# Shaping a minibinder against a response regulator

The target is a response regulator, a type of signalling protein, with a CheY-like receiver domain and a winged-helix DNA-binding domain. The sequence considered here appears to cover only the receiver domain.

Target sequence: MATILIIDDSPTDVRVFTTLLERAGHQVVAVSSAEEGIERVRTDMPNLVIMDVIMPGMNGFQATRTLTRDPKTQNVPIVMITTKSMETDRVWGLRQGARAFITKPVNEKELLACINELLPSEK

The site of interest is mostly helical. It comprises one stretch of the target between G57 and R69 and another between E87 and Q96, and it mixes charged, polar and nonpolar side chains. The binder is a helical miniprotein of 65 residues.

Starting binder: QPVSDEELERFLREFRSRIRDFRKNGDDRDDQIEFAEVFVESLKRTYGLSDEFARRLERILLRFI

This is the structural model for those sequences.
Amino acid sequence: MATILIIDDSPTDVRVFTTLLERAGHQVVAVSSAEEGIERVRTDMPNLVIMDVIMPGMNGFQATRTLTRDPKTQNVPIVMITTKSMETDRVWGLRQGARAFITKPVNEKELLACINELLPSEK
Amino acid sequence: QPVSDEELERFLREFRSRIRDFRKNGDDRDDQIEFAEVFVESLKRTYGLSDEFARRLERILLRFI
């Protein structure tokens, strides 16, 4: 079981992801801006972050870079989830330090498998 | 030749939009250059651009940085 932070300004997407992840036994916290998300990672040190790309203000690429360049937060795995489907966006997101990049609409099995792979094993 | 004028203009608009975001967030010129390289290589793969066209496109994009 893990604590997962969702950074996404879409109430619909947040509800969908929260429902899925809570059914999988995770604790979920959600924020609606990159700036709030960065502060929340620093405060709470979640086990994983789900990062939307398209948000007002700071976008998810920039937020990911901020978190991965900060020694205090750089080890928190970040999964980017976005409607952007160009190969450019995927390569750029991974170069910012994201551990995975998933295109919306999200497949439930794909998301859960990705999260399980990135969360630390109890062994 | 494999890319219409309309598609080229769309690529340029998208690139300029991304460069504006880099500047607003204080990202440096080296990051912008890296993004331009990623942008062109991704388009080359997606649209099957020739090496010559991709190099020409990259030169054009770097002028916006």

All structures and binding effects described here are computed predictions, not experimental findings. Each candidate carries one or more swaps and is compared with the template, the highest-ranking design up to that point. The first template is the starting binder, which has no reliably predicted position on the target.

## The binder's first and second helices

The first candidate changes F to H at position 35, in helix 2, and ranks lower than the template. Histidine keeps a flat ring but is smaller and more polar than phenylalanine. Neither design has a dependable placement, so the decline cannot be traced to a contact.

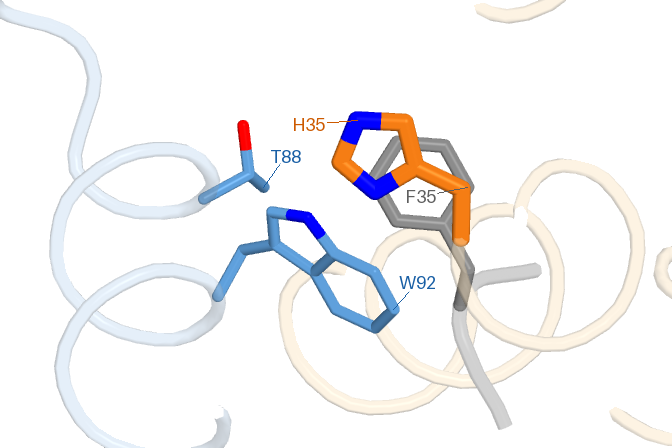
F to H at position 35 is shown near target T88 and W92, with the old side chain in gray, the new one in orange and the target's residues in blue. The close-ups each come from a single predicted structure, whose polar contacts are dashed; the text counts only contacts that most of the models share.

Changing D to S at position 21 in helix 1, along with D to E at position 31 and S to H at position 42 in helix 2, is predicted to be harmful. The swaps remove one acid, lengthen another and introduce a ring. The binder's position remains uncertain, and no single swap can be blamed.

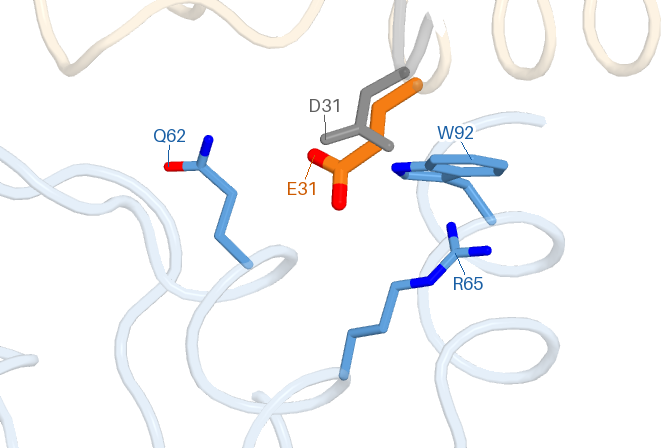
D to E at position 31 is shown with target Q62, R65 and W92, the old binder laid onto the new pose.

A candidate with N to S at position 25, in helix 1, and F to L at position 35 scores below the template. Both side chains shrink, and position 35 stays hydrophobic but loses its ring. No trustworthy contacts are available to explain the result.

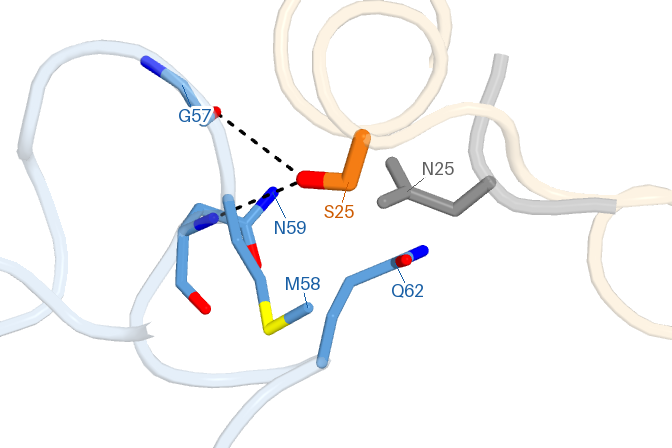
N to S at position 25 is shown with target G57, M58, N59 and Q62.

On its own, N to T at position 25 ranks about level with the template. One small polar residue replaces another, and the binding mode stays unresolved. As with any tie, the template is kept.

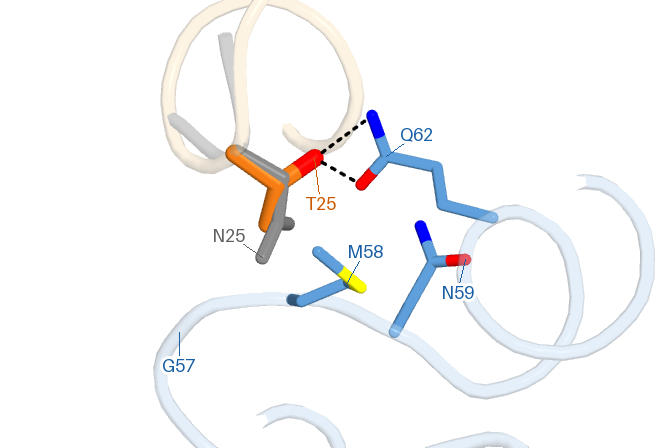
N to T at position 25 is shown with target G57, M58, N59 and Q62, the old binder laid onto the new pose.

Pairing D to E at position 31 with V to E at position 38 is predicted to weaken binding. Helix 2 trades a compact hydrophobic group for an additional charge. That can be costly in an interface, although the modelled complex is too uncertain to show whether it is the cause here.

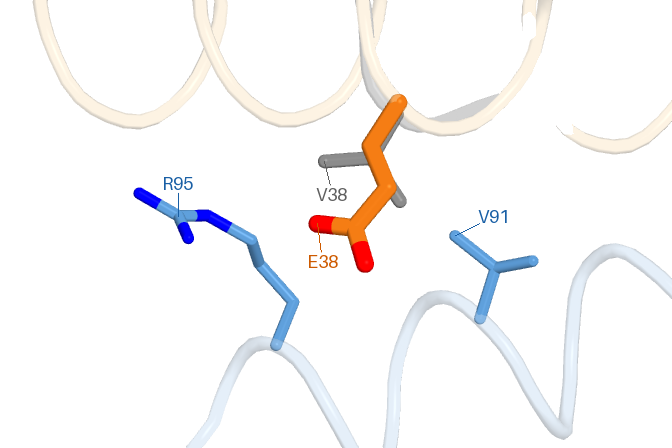
V to E at position 38 is shown with target V91 and R95, the old binder laid onto the new pose.

With E to M at position 34 and F to Y at position 35, the design ranks worse. These neighbours in helix 2 lose a charge and gain a hydroxyl, respectively. Their effects cannot be separated, and neither has a reliable partner on the target.

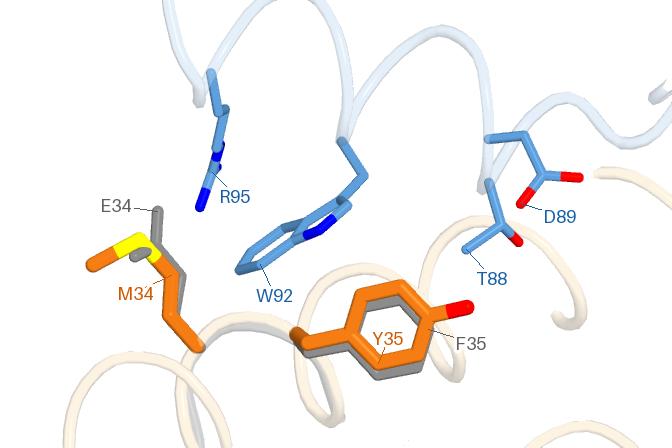
F to Y at position 35 and E to M at position 34 are shown with target T88, D89, W92 and R95.

The combination of F to M at position 22, in helix 1, and F to D at position 35 scores below the template. Two aromatic rings disappear, one replaced by a flexible nonpolar chain and the other by a short acid. Contacts again offer no explanation, but every candidate that replaces F35 has fallen behind, suggesting that this residue is worth keeping.

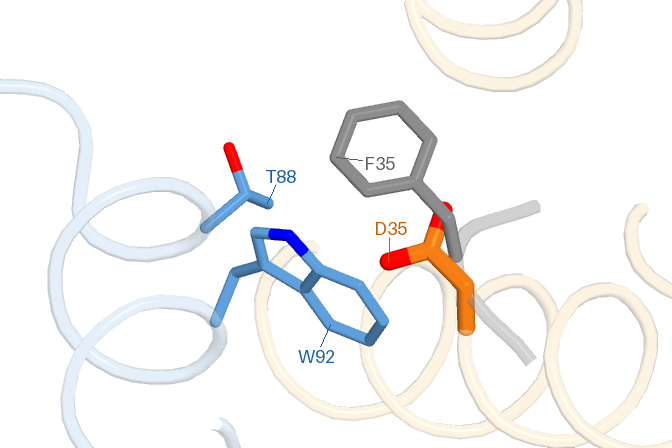
F to D at position 35 is shown with target T88 and W92.

Changing F to Y at position 39, in helix 2, is predicted to be harmless but brings no gain. The ring is preserved, and the added hydroxyl does not settle the binder on the target.

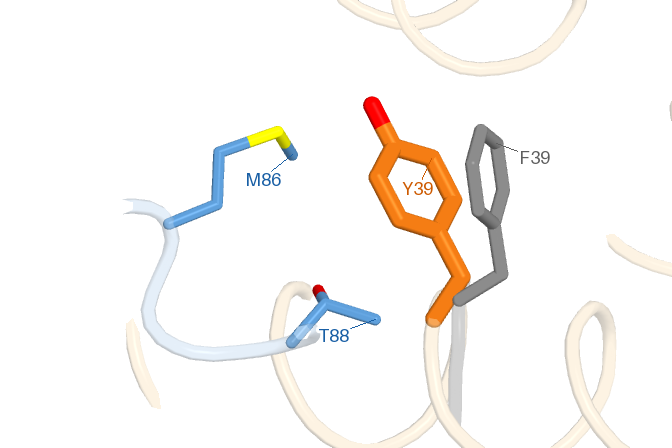
F to Y at position 39 is shown with target M86 and T88.

The swap of E to L at position 14, in helix 1, leaves the ranking essentially unchanged. Exchanging an acid for a hydrophobic residue is a substantial chemical change, yet the placement is as uncertain as before.

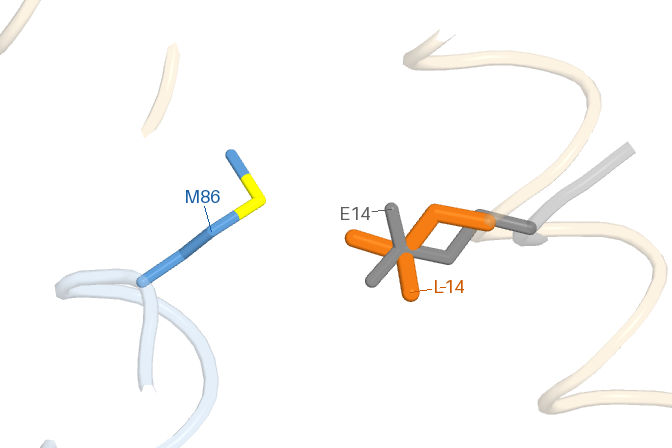
E to L at position 14 is shown with target M86.

A candidate carrying only V to F at position 38 ranks lower. Both residues are hydrophobic, so the larger size or different shape of phenylalanine may be the difficulty, though no dependable structure confirms this.

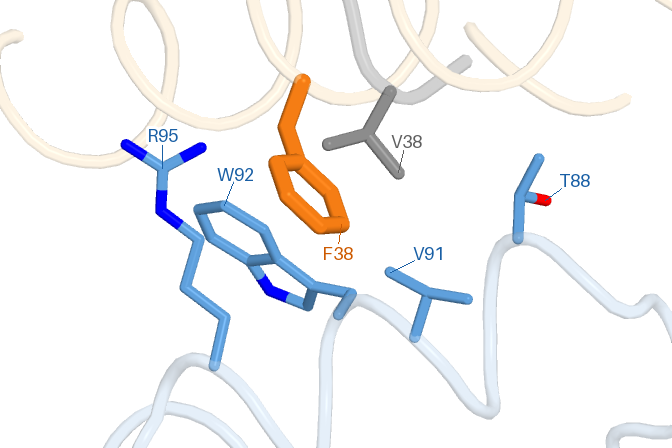
V to F at position 38 is shown with target T88, V91, W92 and R95.

Shortening the side chain from E to D at position 14 makes little difference to predicted binding. Binder D14 just grazes target M86, where E14 had no reliable contact. Together with the leucine result, this suggests that the starting binder is fairly indifferent to the chemistry at this position.

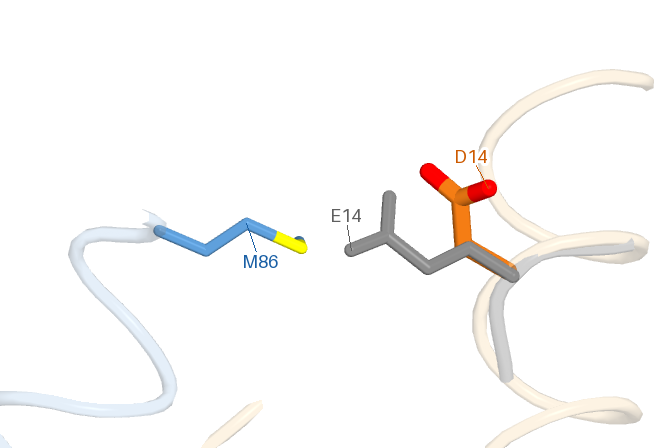
E to D at position 14 is shown with target M86, the old binder laid onto the new pose.

## Charged and polar positions along both helices and the loop

Combining R to L at position 18, in helix 1, with D to N at position 31 is predicted to weaken binding. The binder gives up a positive and a negative charge together. It still lacks a well-defined position, and the result does not say which loss matters.

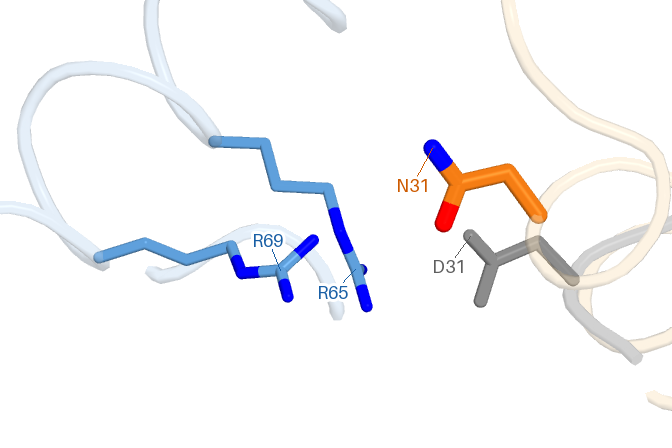
D to N at position 31 is shown with target R65 and R69.

The next candidate has E to L at position 14, D to A at position 27 and E to M at position 34, and it ranks worse. Three acids become nonpolar, including D27 in the loop between the helices. Since L14 alone is tolerated, suspicion falls on the other two swaps, but there are no firm contacts to test that inference.

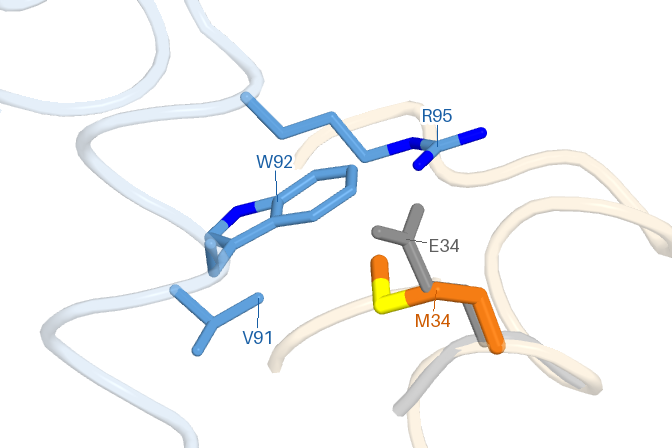
E to M at position 34 is shown with target V91, W92 and R95, the old binder laid onto the new pose.

Together, R to Y at position 18, D to L at position 21 and V to N at position 38 score below the template. Helix 1 becomes more hydrophobic while helix 2 becomes more polar. The placement stays in doubt, leaving the decline unexplained.

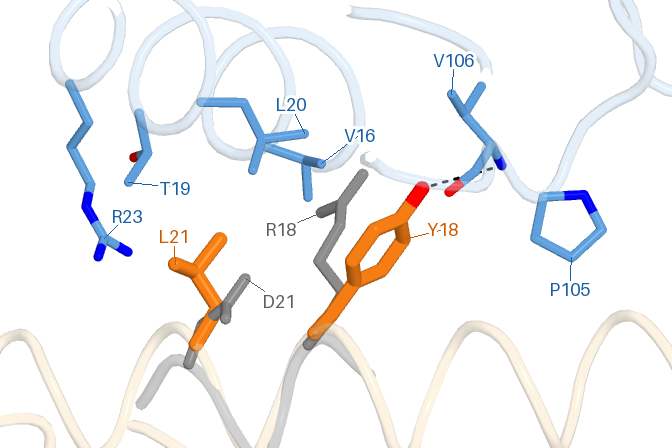
R to Y at position 18 and D to L at position 21 are shown with target V16, T19, L20, R23, P105 and V106, the old binder laid onto the new pose.

Introducing E to R at position 14, R to I at position 18 and F to A at position 39 is predicted to be harmful. A positive charge moves about one turn along helix 1, and helix 2 loses a large side chain. Any of these could contribute, and the uncertain complex cannot distinguish them.

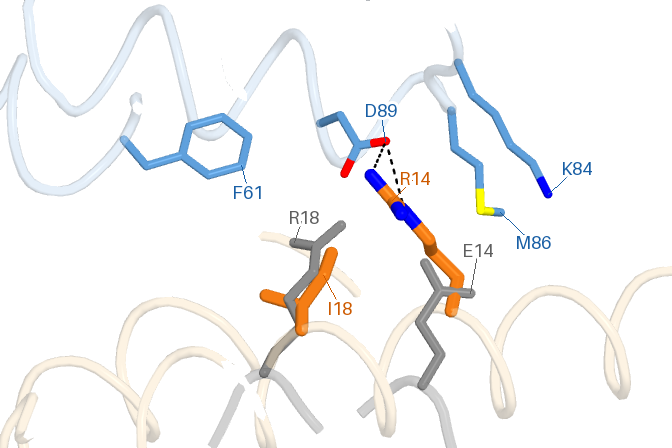
E to R at position 14 and R to I at position 18 are shown with target F61, K84, M86 and D89.

A candidate with N to L at position 25 and D to N at position 31 ranks higher and becomes the template. Neither old residue had a reliable partner. Now binder L25 rests against target G57, N59 and Q62, while binder N31 forms a hydrogen bond with target R65.

Leucine can cover backbone and the carbon portions of polar side chains, a surface that serine or threonine may be too small to fill. Asparagine can accept a hydrogen bond from arginine without carrying a charge. N31 also appeared in a lower-ranking candidate, beside L18, so it does not guarantee a gain, and the credit here belongs to the pair.

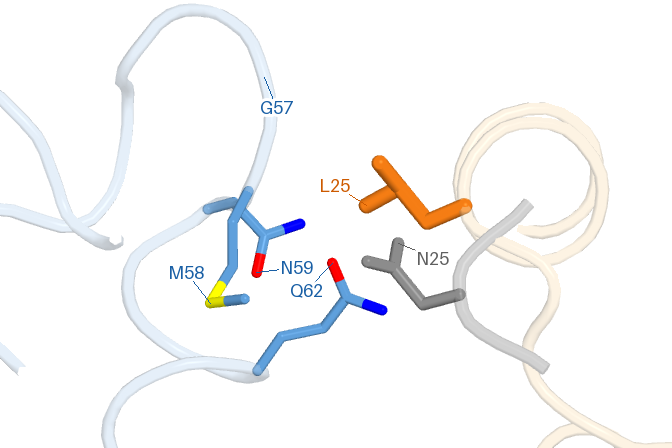
N to L at position 25 is shown with target G57, M58, N59 and Q62.

## The target surface from K84 to Q96

On this template, E to Q at position 14 with R to M at position 18 ranks far worse. Before the swaps, binder E14 lies against target M86, and binder R18 forms a salt bridge with target D89, despite the nearby positive charge of target K84. Afterwards, neither position has a dependable contact.

Methionine cannot replace the charge pairing with D89, which makes the loss of R18 the likelier cause. This fits the poor showing of every candidate lacking R18 and the earlier tolerance at position 14. However, R18 is never changed alone, so the attribution remains an inference.

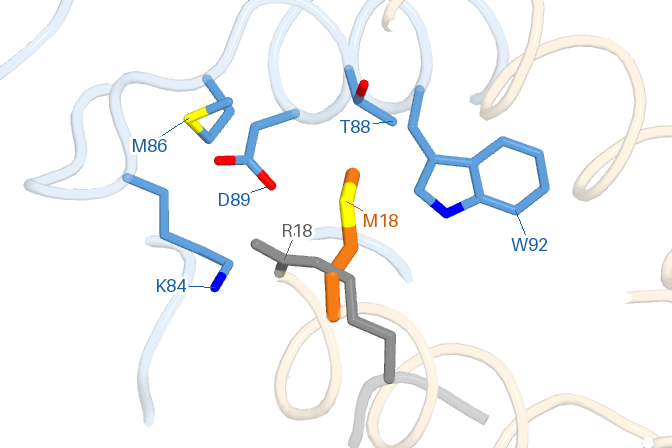
R to M at position 18 is shown with target K84, M86, T88, D89 and W92.

The set of F to M at position 22, E to D at position 34 and F to Y at position 39 is predicted to strengthen binding, and all three swaps carry forward. Binder M22 only brushes target W92, against which F22 had rested, and Y39 likewise has a lighter contact with target T88 than F39 did. The shorter D34 retains the contact with target W92 and the salt bridge to R95, but loses the bridge that E34 made to R65.

Elsewhere, binder D27 takes up a salt bridge with target R65, while N31 loses its hydrogen bond to that residue. Binder L25 exchanges its packing against target Q62 for a backbone hydrogen bond, and E14 leaves target M86. The gain may come from this reseating, which gives R65 and R95 each an acidic partner, since the local contacts alone do not explain it. Y39 was neutral in the starting binder, but no swap is isolated on this template.

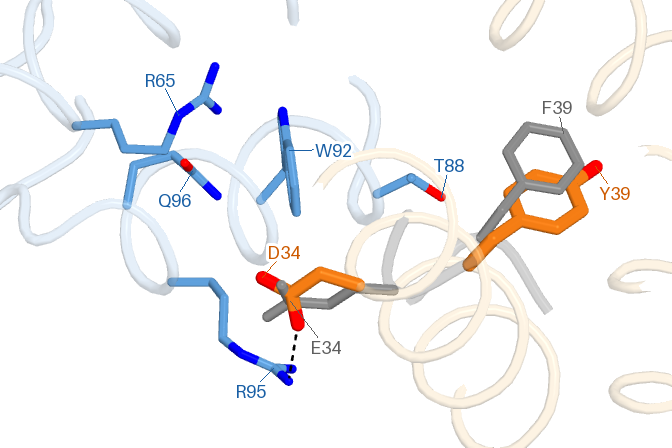
E to D at position 34 and F to Y at position 39 are shown with target R65, T88, W92, R95 and Q96.

With S to V at position 42, the candidate scores far above the template and replaces it. Binder S42 lay against target T88, whereas V42 nestles against target E87 and V91. Its branched hydrocarbon side chain probably suits the nonpolar V91 and the carbon stem of E87 better than a hydroxyl does. Because this swap is made alone, the large predicted gain can be assigned to it.

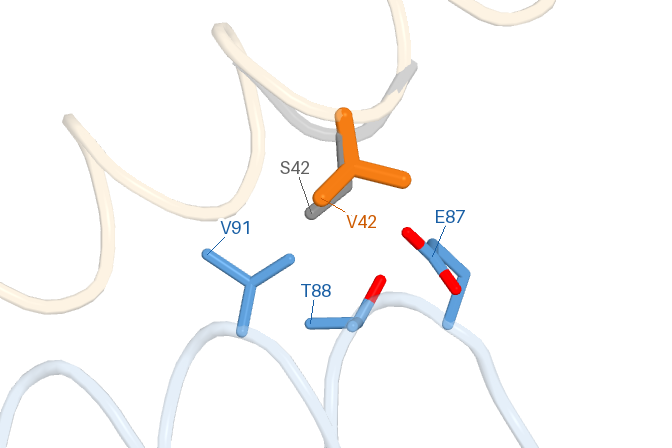
S to V at position 42 is shown with target E87, T88 and V91.

## The complete interface

This last candidate is the best overall. It ranks far above the starting binder and has a confidently predicted interface, with M22, L25, N31, D34, Y39 and V42 as its retained swaps.

Final binder: QPVSDEELERFLREFRSRIRDMRKLGDDRDNQIDFAEVYVEVLKRTYGLSDEFARRLERILLRFI

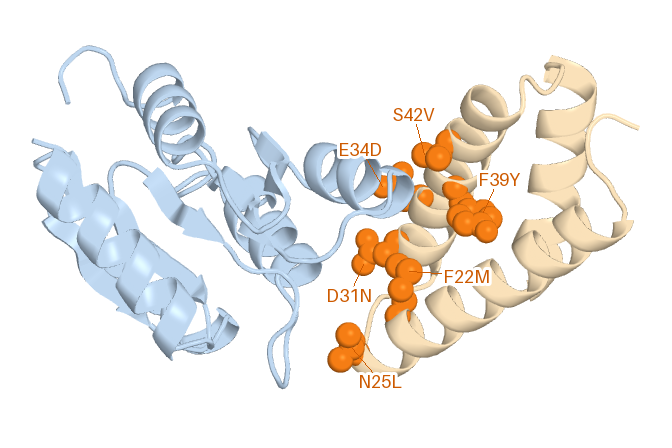
The whole final complex is shown with the target in pale blue, the binder in pale orange and the side chains that differ from the start as orange spheres.

The predictions favor a hydrophobic binder surface over target T88, V91 and W92. In the final model, binder F35 covers T88 and W92, and M22 also lies against W92. Binder V38 meets target V91, W92 and R95, while V42 extends the patch to E87. An aromatic ring without polar groups appears to suit position 35, and compact nonpolar side chains suit positions 38 and 42. At the other end, binder L25 lies against target N59 and bonds through its backbone to Q62.

Around this patch, the predictions favor complementary charges. Binder R18 pairs with target D89, binder D27 with target R65, and binder D34 and E37 with target R95. The neutral binder N31 rests against target R65 and hydrogen-bonds to R69. Binder R45 bridges to target E87, though it also sits near the like-charged R90; neither it nor E37 is tested by a swap.

The clearest changes to avoid are histidine at position 35 and phenylalanine at position 38, each predicted to be harmful alone in the starting binder. Combined swaps also argue, less firmly, against other replacements of F35, polar residues at position 38, loss of the acids at positions 27 and 34, and removal of the positive charge at position 18.